The target was a class F sortase from a Dehalococcoidia bacterium, possibly a single domain of the protein. Its site combined a hydrophobic patch on helices and strands with polar and charged loops.

Target sequence: MSMRIPSLGVEAPIEPIGLVEGRNQLDVPEWNNIGWYHIYDKPGFGTSSLYSAHKDYWPNKKGPFYALTELQAGDQIVVVMDDGREYVYEVFFQRRYTREDIPMYDLIWPHKARNAELLRPDGEEWITLYTCGGDFVERTEGGPGYYLHRDVVIGRLVEKIPPPAVGTLEGGQR

Starting minibinder, 64 residues: MDYDEIPYEELLEYARRLDPEAIAHLISKKQGFSPEEIAAMSEEEARILAAFLVAEYDAKRNSR

In silico complex, binder last:
């Protein structure tokens, strides 16, 4: 399972992110991987998929979502399954929030979001990408720095591509 | 327990251990929910939201 973001040149493995050994604490994805938060996705009820990845790590190495803010409406986010199925999402929303203003409730449960622009209509499937970003504060006595913002991108499912072994020809010869 | 009087890291640890008062306090502090709004949340929703709020703190530790 992997994600491609063609306009950013991103191609990275997706790993499921669960809770750390019996605690109410989310695990952290590996520095090169995109984390999929599946802990609230219930069988038989569609929920939006929420993904995170590092912006950067160790002092200056770029993470998979380094350039997340460069996504524009209409850009594609592609989730590639292990069997070769592809789910194509089209970006329609991008927002930078401060840590104080990020509407985490709405991002987790867009089907009942309190903010109308984050409310997912019935019959749609969304993908939400989220990372730290913006201004970084380095000066803490003996402590690590922190980002003041969070960058969010949302895409809408526009295409499902079957695995090659079942294949139909895509991209007509016309 | 007065969660305003303990270090934030301790509040987070109580929330990680599923203390319902710590979870409610964290949600109120970080998301601005009223007591009525928190009371309307299911226990599962409050737990999940709290887990993401804890991860927000940990993410700042992973940057630079």
């Amino acid at each position: 399972m992997s994600m491609r973001i063609p306009s950013l040149g991103v191609e990275a493995p997706i790993e499921p992110i669960g809770l750390v050994e019996g605690r109410n604490q989310l695990d952290v994805p590996e520095w090169n991987n995109i984390g999929w938060y599946h802990i609230y996705d219930k069988p038989g009820f569609g929920t939006s998929s929420l993904y995170s990845a590092h912006k950067d790590y160790w002092p200056n190495k770029k993470g998979p979502f380094y350039a997340l803010t460069e996504l524009q409406a209409g850009d594609q986010i592609v989730v590639v399954m292990d069997d070769g199925r592809e789910y194509v999402y089209e970006v329609f929303f991008q927002r930078r929030y401060t840590r104080e203003d990020i509407p985490m409730y709405d991002l987790i449960w867009p089907h009942k979001a309190r903010n109308a622009e984050l409310l997912r209509p019935d019959g749609e499937e969304w993908i939400t990408l989220y990372t730290c970003g913006g201004d970084f504060v380095e000066r803490t006595e003996g402590g690590p720095g922190y980002y003041l913002h969070r960058d969010v991108v949302i895409g809408r499912l526009v295409e499902k591509i079957p695995p090659p072994a079942v294949g139909t020809l895509e991209g007509g010869q016309r | 327990m007065d969660y305003d009087e303990i270090p934030y890291e301790e509040l987070l640890e109580y929330a990680r251990r599923l203390d319902p008062e710590a979870i409610a306090h964290l949600i109120s502090k970080k998301q601005g929910f009223s007591p009525e709004e928190i009371a309307a949340m299911s226990e599962e929703e409050a737990r999940i939201l709290a887990a993401f709020l804890v991860a927000e703190y940990d993410a700042k530790r992973n940057s630079r």

At the start, the binder's fourth helix lay against target L26, Y37, M104, Y105, I108 and W109, while its first helix met the target loop carrying R23 and N24. None of these binders was made or assayed; all structures and binding outcomes were computed.

## Design 1: Q31I/R61W

Predicted binding verdict for Q31I/R61W: greatly worsened. Binder Q31, in helix 2, had hydrogen-bonded to the backbone of target I102 and M104, and binder R61, in helix 4, had rested on target P144. The variant could not be placed reliably. Isoleucine has no side-chain amide to make those bonds, a plausible cost, though the bulky tryptophan may also have mattered.

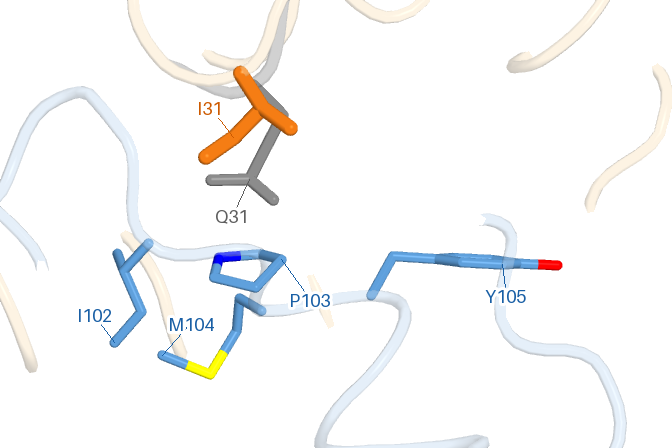
Q31I laid onto the earlier pose beside target I102, P103, M104 and Y105, with the old side chain gray, the new one orange and target residues blue. Each close-up shows one of several predicted models, with close polar atoms joined by dashes; only those that persist from model to model count as bonds in the text.

## Design 2: Q31M/R47V

Versus the running best, still the starting design, Q31M/R47V was predicted to be the weaker binder. M31 leaned on target P103 in place of glutamine's hydrogen bonds. In helix 4, V47 only grazed target N24, to which the R47 backbone had been bonded. Nonpolar contact seemed a poor exchange for these bonds, although the two substitutions could not be separated.

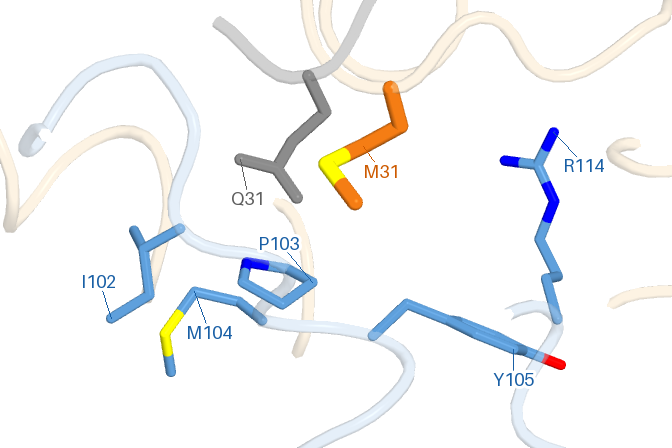
Q31M beside target I102, P103, M104, Y105 and R114.

## Design 3: E45V/R47Y

Modelled binding to the target after E45V/R47Y: sharply reduced. Binder E45, in helix 4, had lain against target W109 and formed a salt bridge with target K112. No dependable pose emerged, so the new contacts were unknown. Valine could not supply the charge pair, which may have contributed alongside any effect of tyrosine near target N24.

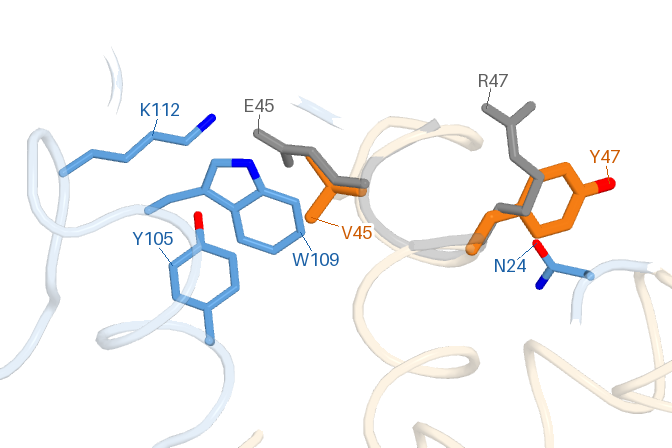
E45V/R47Y laid onto the earlier pose, with target N24, Y105, W109 and K112.

## Design 4: E13Y/R64Y

Following E13Y/R64Y, the target was expected to be bound about as well as by the running best. In helix 1, Y13 gave up the salt bridge to target R23, while the terminal Y64 brushed target W58, where arginine had made no lasting contact. Target N24 gained a backbone hydrogen bond from binder A15 and lost that from R47. The changes may have been minor or offsetting, and the pair was not kept.

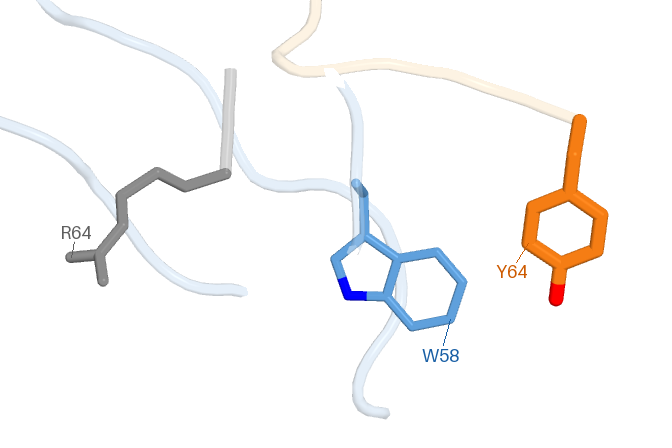
R64Y near target W58, with the old binder laid onto the new pose.

## Design 5: L49I

With L49I, the binder was predicted to hold the target less firmly. From helix 4, leucine had reached target M104, Y105 and W109; isoleucine kept the aromatic partners but lost M104. Branching nearer the backbone apparently fitted this patch less well, despite new contacts from binder I48 to target I39 and I108.

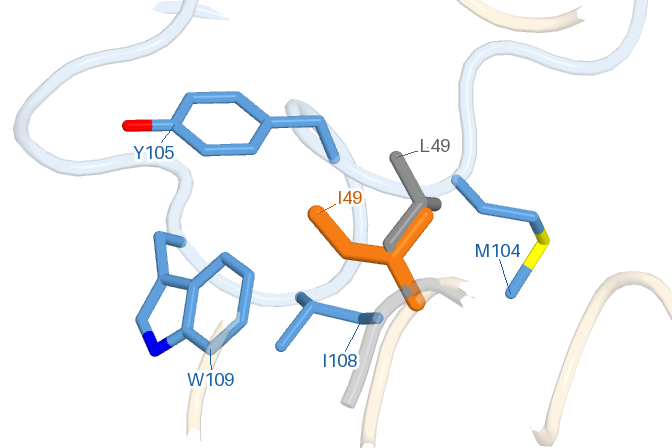
L49I among target M104, Y105, I108 and W109.

## Design 6: E45M/N62Q

Computed binding verdict for E45M/N62Q: much worse. Binder N62, late in helix 4, had only skimmed target V28, H54 and Y57, whereas E45 had paired with target K112. The lost charge was therefore the likelier cause, as in design 3, but the double substitution and an uncertain pose left this unproven.

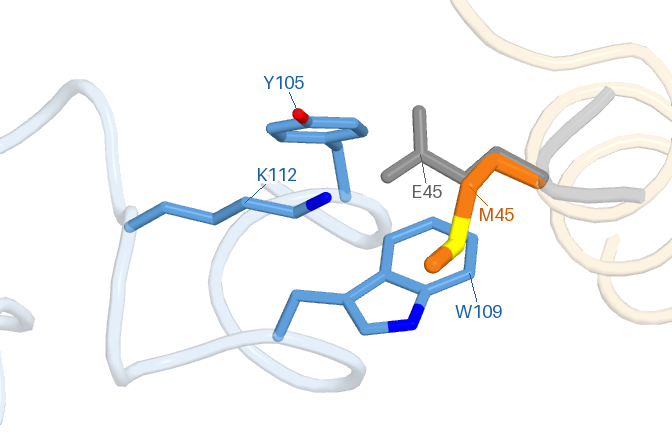
E45M laid onto the earlier pose, with target Y105, W109 and K112.

## Design 7: L18G/K60E

Versus the running best, L18G/K60E was modelled as the stronger binder. In helix 4, K60 had scarcely reached target P144 and G145, while E60 settled against target Y146. Glycine at binder loop position 18 kept little of leucine's contact with target N24. An acid may have suited the surroundings of target R99 better than lysine, though added loop freedom could also have helped. Both substitutions were carried forward.

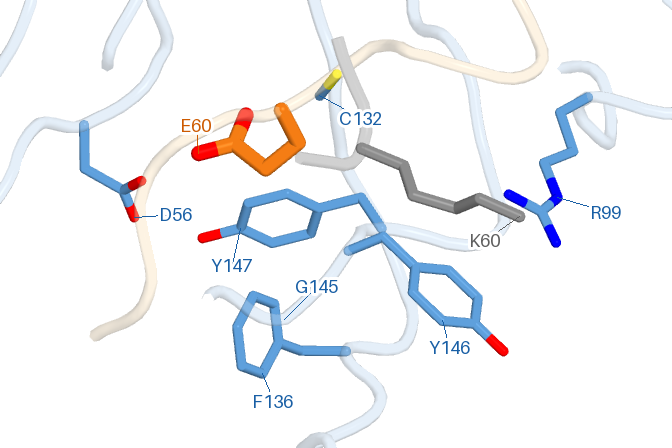
K60E with nearby target residues, including R99, F136, G145 and Y146.

## Design 8: F33H

Predicted binding to the target after F33H: reduced. In the loop after helix 2, binder F33 had contacted target Y105 and R114; the more polar histidine retained only Y105. The binder also lost the K30 salt bridge to target E100, the Q31 bond to the target Y105 backbone, and E56 packing against target M104. A nonpolar residue here probably helped to seat its neighbours.

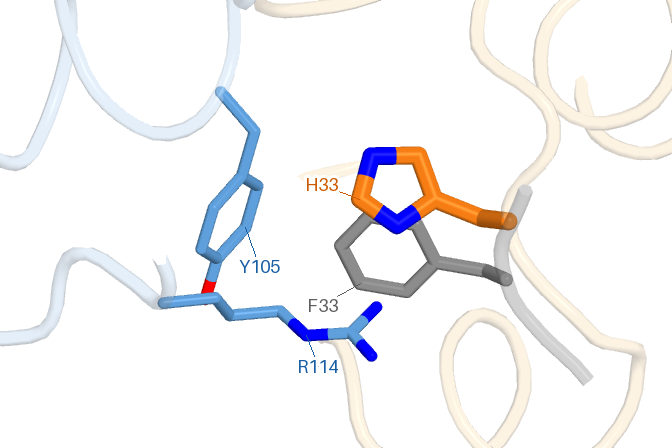
F33H beside target Y105 and R114.

## Design 9: F33L/S63G

Following F33L/S63G, the target was predicted to be bound better than by the running best. L33 kept both target Y105 and R114, so those contacts needed no ring. In the binder's tail, G63 shed serine's faint contacts with target W58, F136 and P144, staying near G145. The binder G32 backbone gained a bond to target R114, and binder M41 and I48 reached target W109 and I108, respectively. This may have outweighed lost contacts at binder E56. Both substitutions were kept, their separate shares unknown.

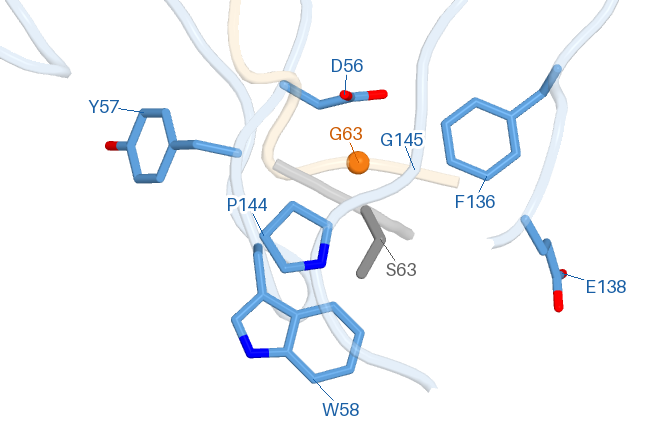
S63G with nearby target residues, including W58, F136, P144 and G145.

## Design 10: R47D

With R47D, the binder was computed to hold the target more firmly. Arginine had lain against target N24 and bonded to it through the binder backbone. Aspartate kept the packing and made the hydrogen bond with its side chain. A short carboxylate suits an asparagine amide, and removing positive charge near the target's R23 loop may also have helped. R47D joined the running best.

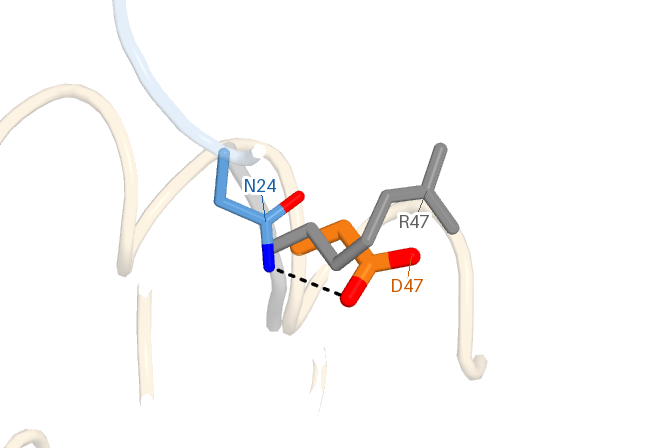
R47D beside target N24.

## Design 11: K30R/L33Y

Predicted binding verdict for K30R/L33Y: greatly worsened. In helix 2, R30 exchanged lysine's light contact with target E100 for a bond to the target R99 backbone, and Y33 still met target Y105 and R114. However, binder Q31 lost its packing against target M104 and its bonds to target Y105 and R114. One or both larger side chains may have displaced this glutamine.

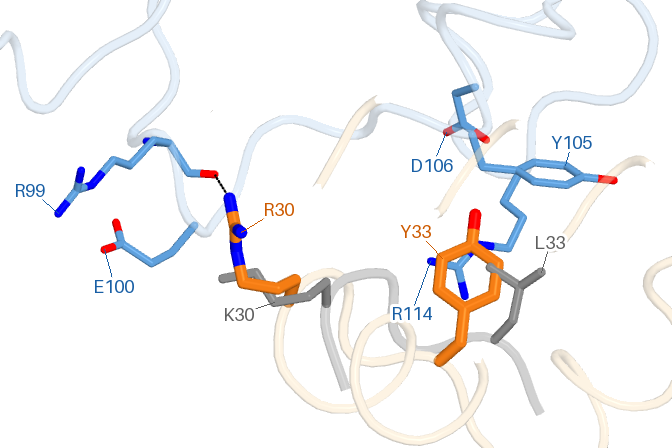
K30R/L33Y with target R99, E100, Y105, D106 and R114.

## Design 12: E45Q

Versus the running best, E45Q was expected to be the weaker binder. Glutamine preserved the contact with target W109 but lost the salt bridge to target K112. Because the shape hardly changed, this single substitution pointed to the charge itself, consistent with the valine and methionine designs.

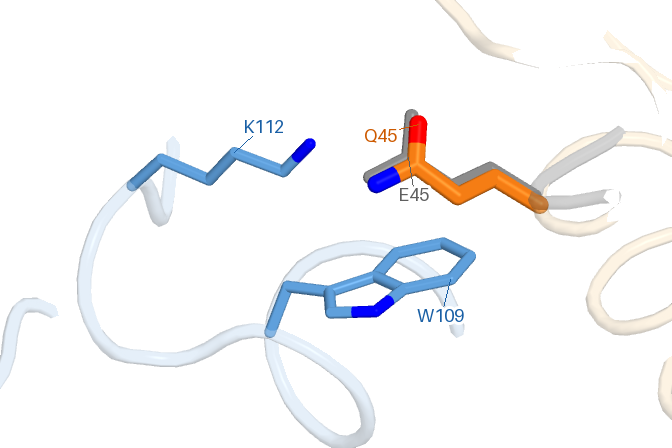
E45Q beside target W109 and K112.

## Design 13: F52L

Computed binding to the target after F52L: sharply reduced. From helix 4, the phenyl ring had spanned target L26, Y37, L50, M104 and I108. Leucine no longer reached L50 or M104, and binder I48 came away from target W109. The smaller side chain probably underfilled the pocket, so hydrophobicity alone seemed insufficient.

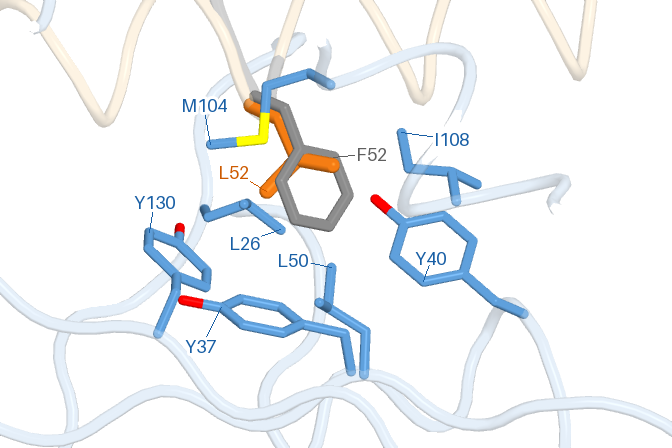
F52L among target L26, Y37, Y40, L50, M104, I108 and Y130.

## Design 14: L12V/R61Q

Following L12V/R61Q, the target was expected to be bound better than by the running best. Binder position 12, in helix 1, had no persistent target contact before or after. Q61 only grazed target R139, to which the R61 backbone had bonded. Binder R16 gained a hydrogen bond to target Q25 and binder I48 regained target I108, but other contacts, including the binder E13 salt bridge, disappeared. The contacts did not clearly explain the gain. Both substitutions were carried forward.

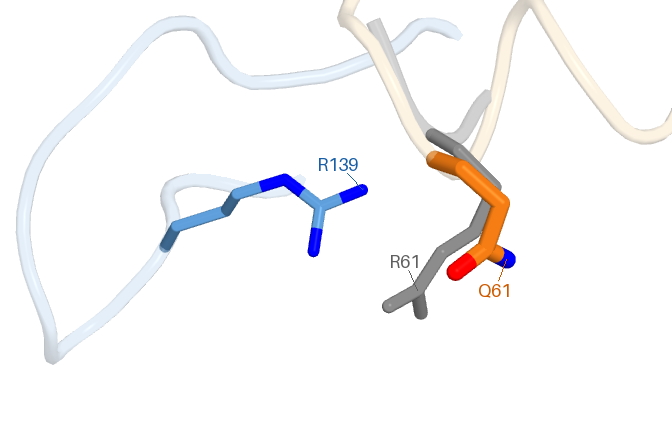
R61Q beside target R139.

## Design 15: A59E/E60K

With A59E/E60K, the binder was predicted to hold the target about as firmly. In helix 4, E59 formed a salt bridge with target R150, which alanine had hardly reached. K60 kept the packing against target R99 and Y146 but replaced the R99 salt bridge with like charges, while binder E56 picked up that arginine. The electrostatic gains and losses plausibly cancelled, and the running best stood.

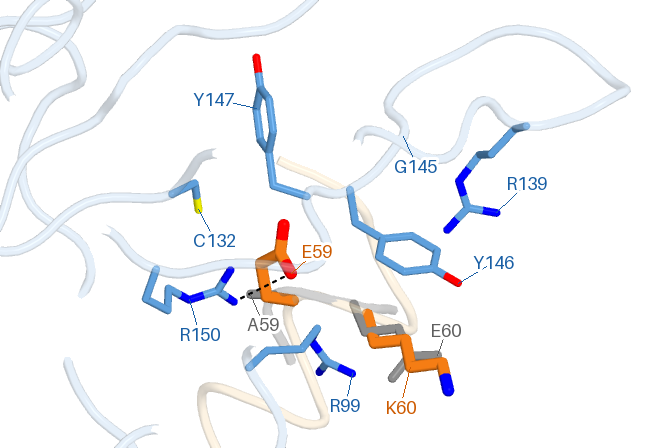
A59E/E60K with nearby target residues, including R99, R139, Y146 and R150.

## Design 16: A51L

Modelled binding verdict for A51L: worsened. In helix 4, leucine added target L19 and Q25 to alanine's contacts with target N24 and L26. Yet binder A15 lost its bond to N24, and binder R16 lost its packing against target R23 and its backbone-to-backbone bond with N24, bonding there differently. The extra bulk probably disturbed how this loop met helix 1, and alanine was retained.

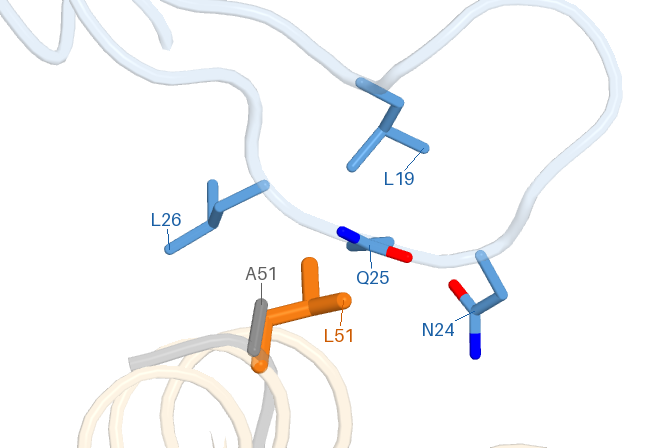
A51L beside target L19, N24, Q25 and L26.

## The overall best

Design 14 was the best overall, carrying L12V/L18G/F33L/R47D/K60E/R61Q/S63G. It was predicted to bind far better than the start, with a confidently modelled interface.

Final sequence: MDYDEIPYEELVEYARRGDPEAIAHLISKKQGLSPEEIAAMSEEEADILAAFLVAEYDAEQNGR

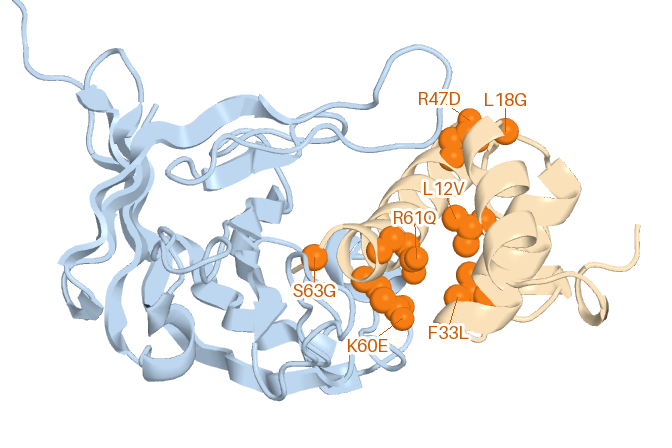
The final complex, with the target pale blue, the binder pale orange and side chains that differ from the start as orange spheres.

## What the target wanted

The predictions favored a closely fitted hydrophobic face on binder helix 4: phenylalanine at 52 reaching target L50 and M104, leucine at 49 across target M104, Y105 and W109, and a small alanine at 51 beside the target's N24 loop. Leucine at binder 33 suited target Y105 and R114.

Around that face, they favored acids at binder 45, for target K112, and at 47, for target N24. Glutamine at binder 31 for the target backbone and an acid around 60 for target R99 were also supported, though only by paired substitutions. Changes to avoid were shrinking binder F52, neutralizing E45, enlarging A51, moving the branch of L49, placing histidine at 33, and probably making Q31 nonpolar or crowding it.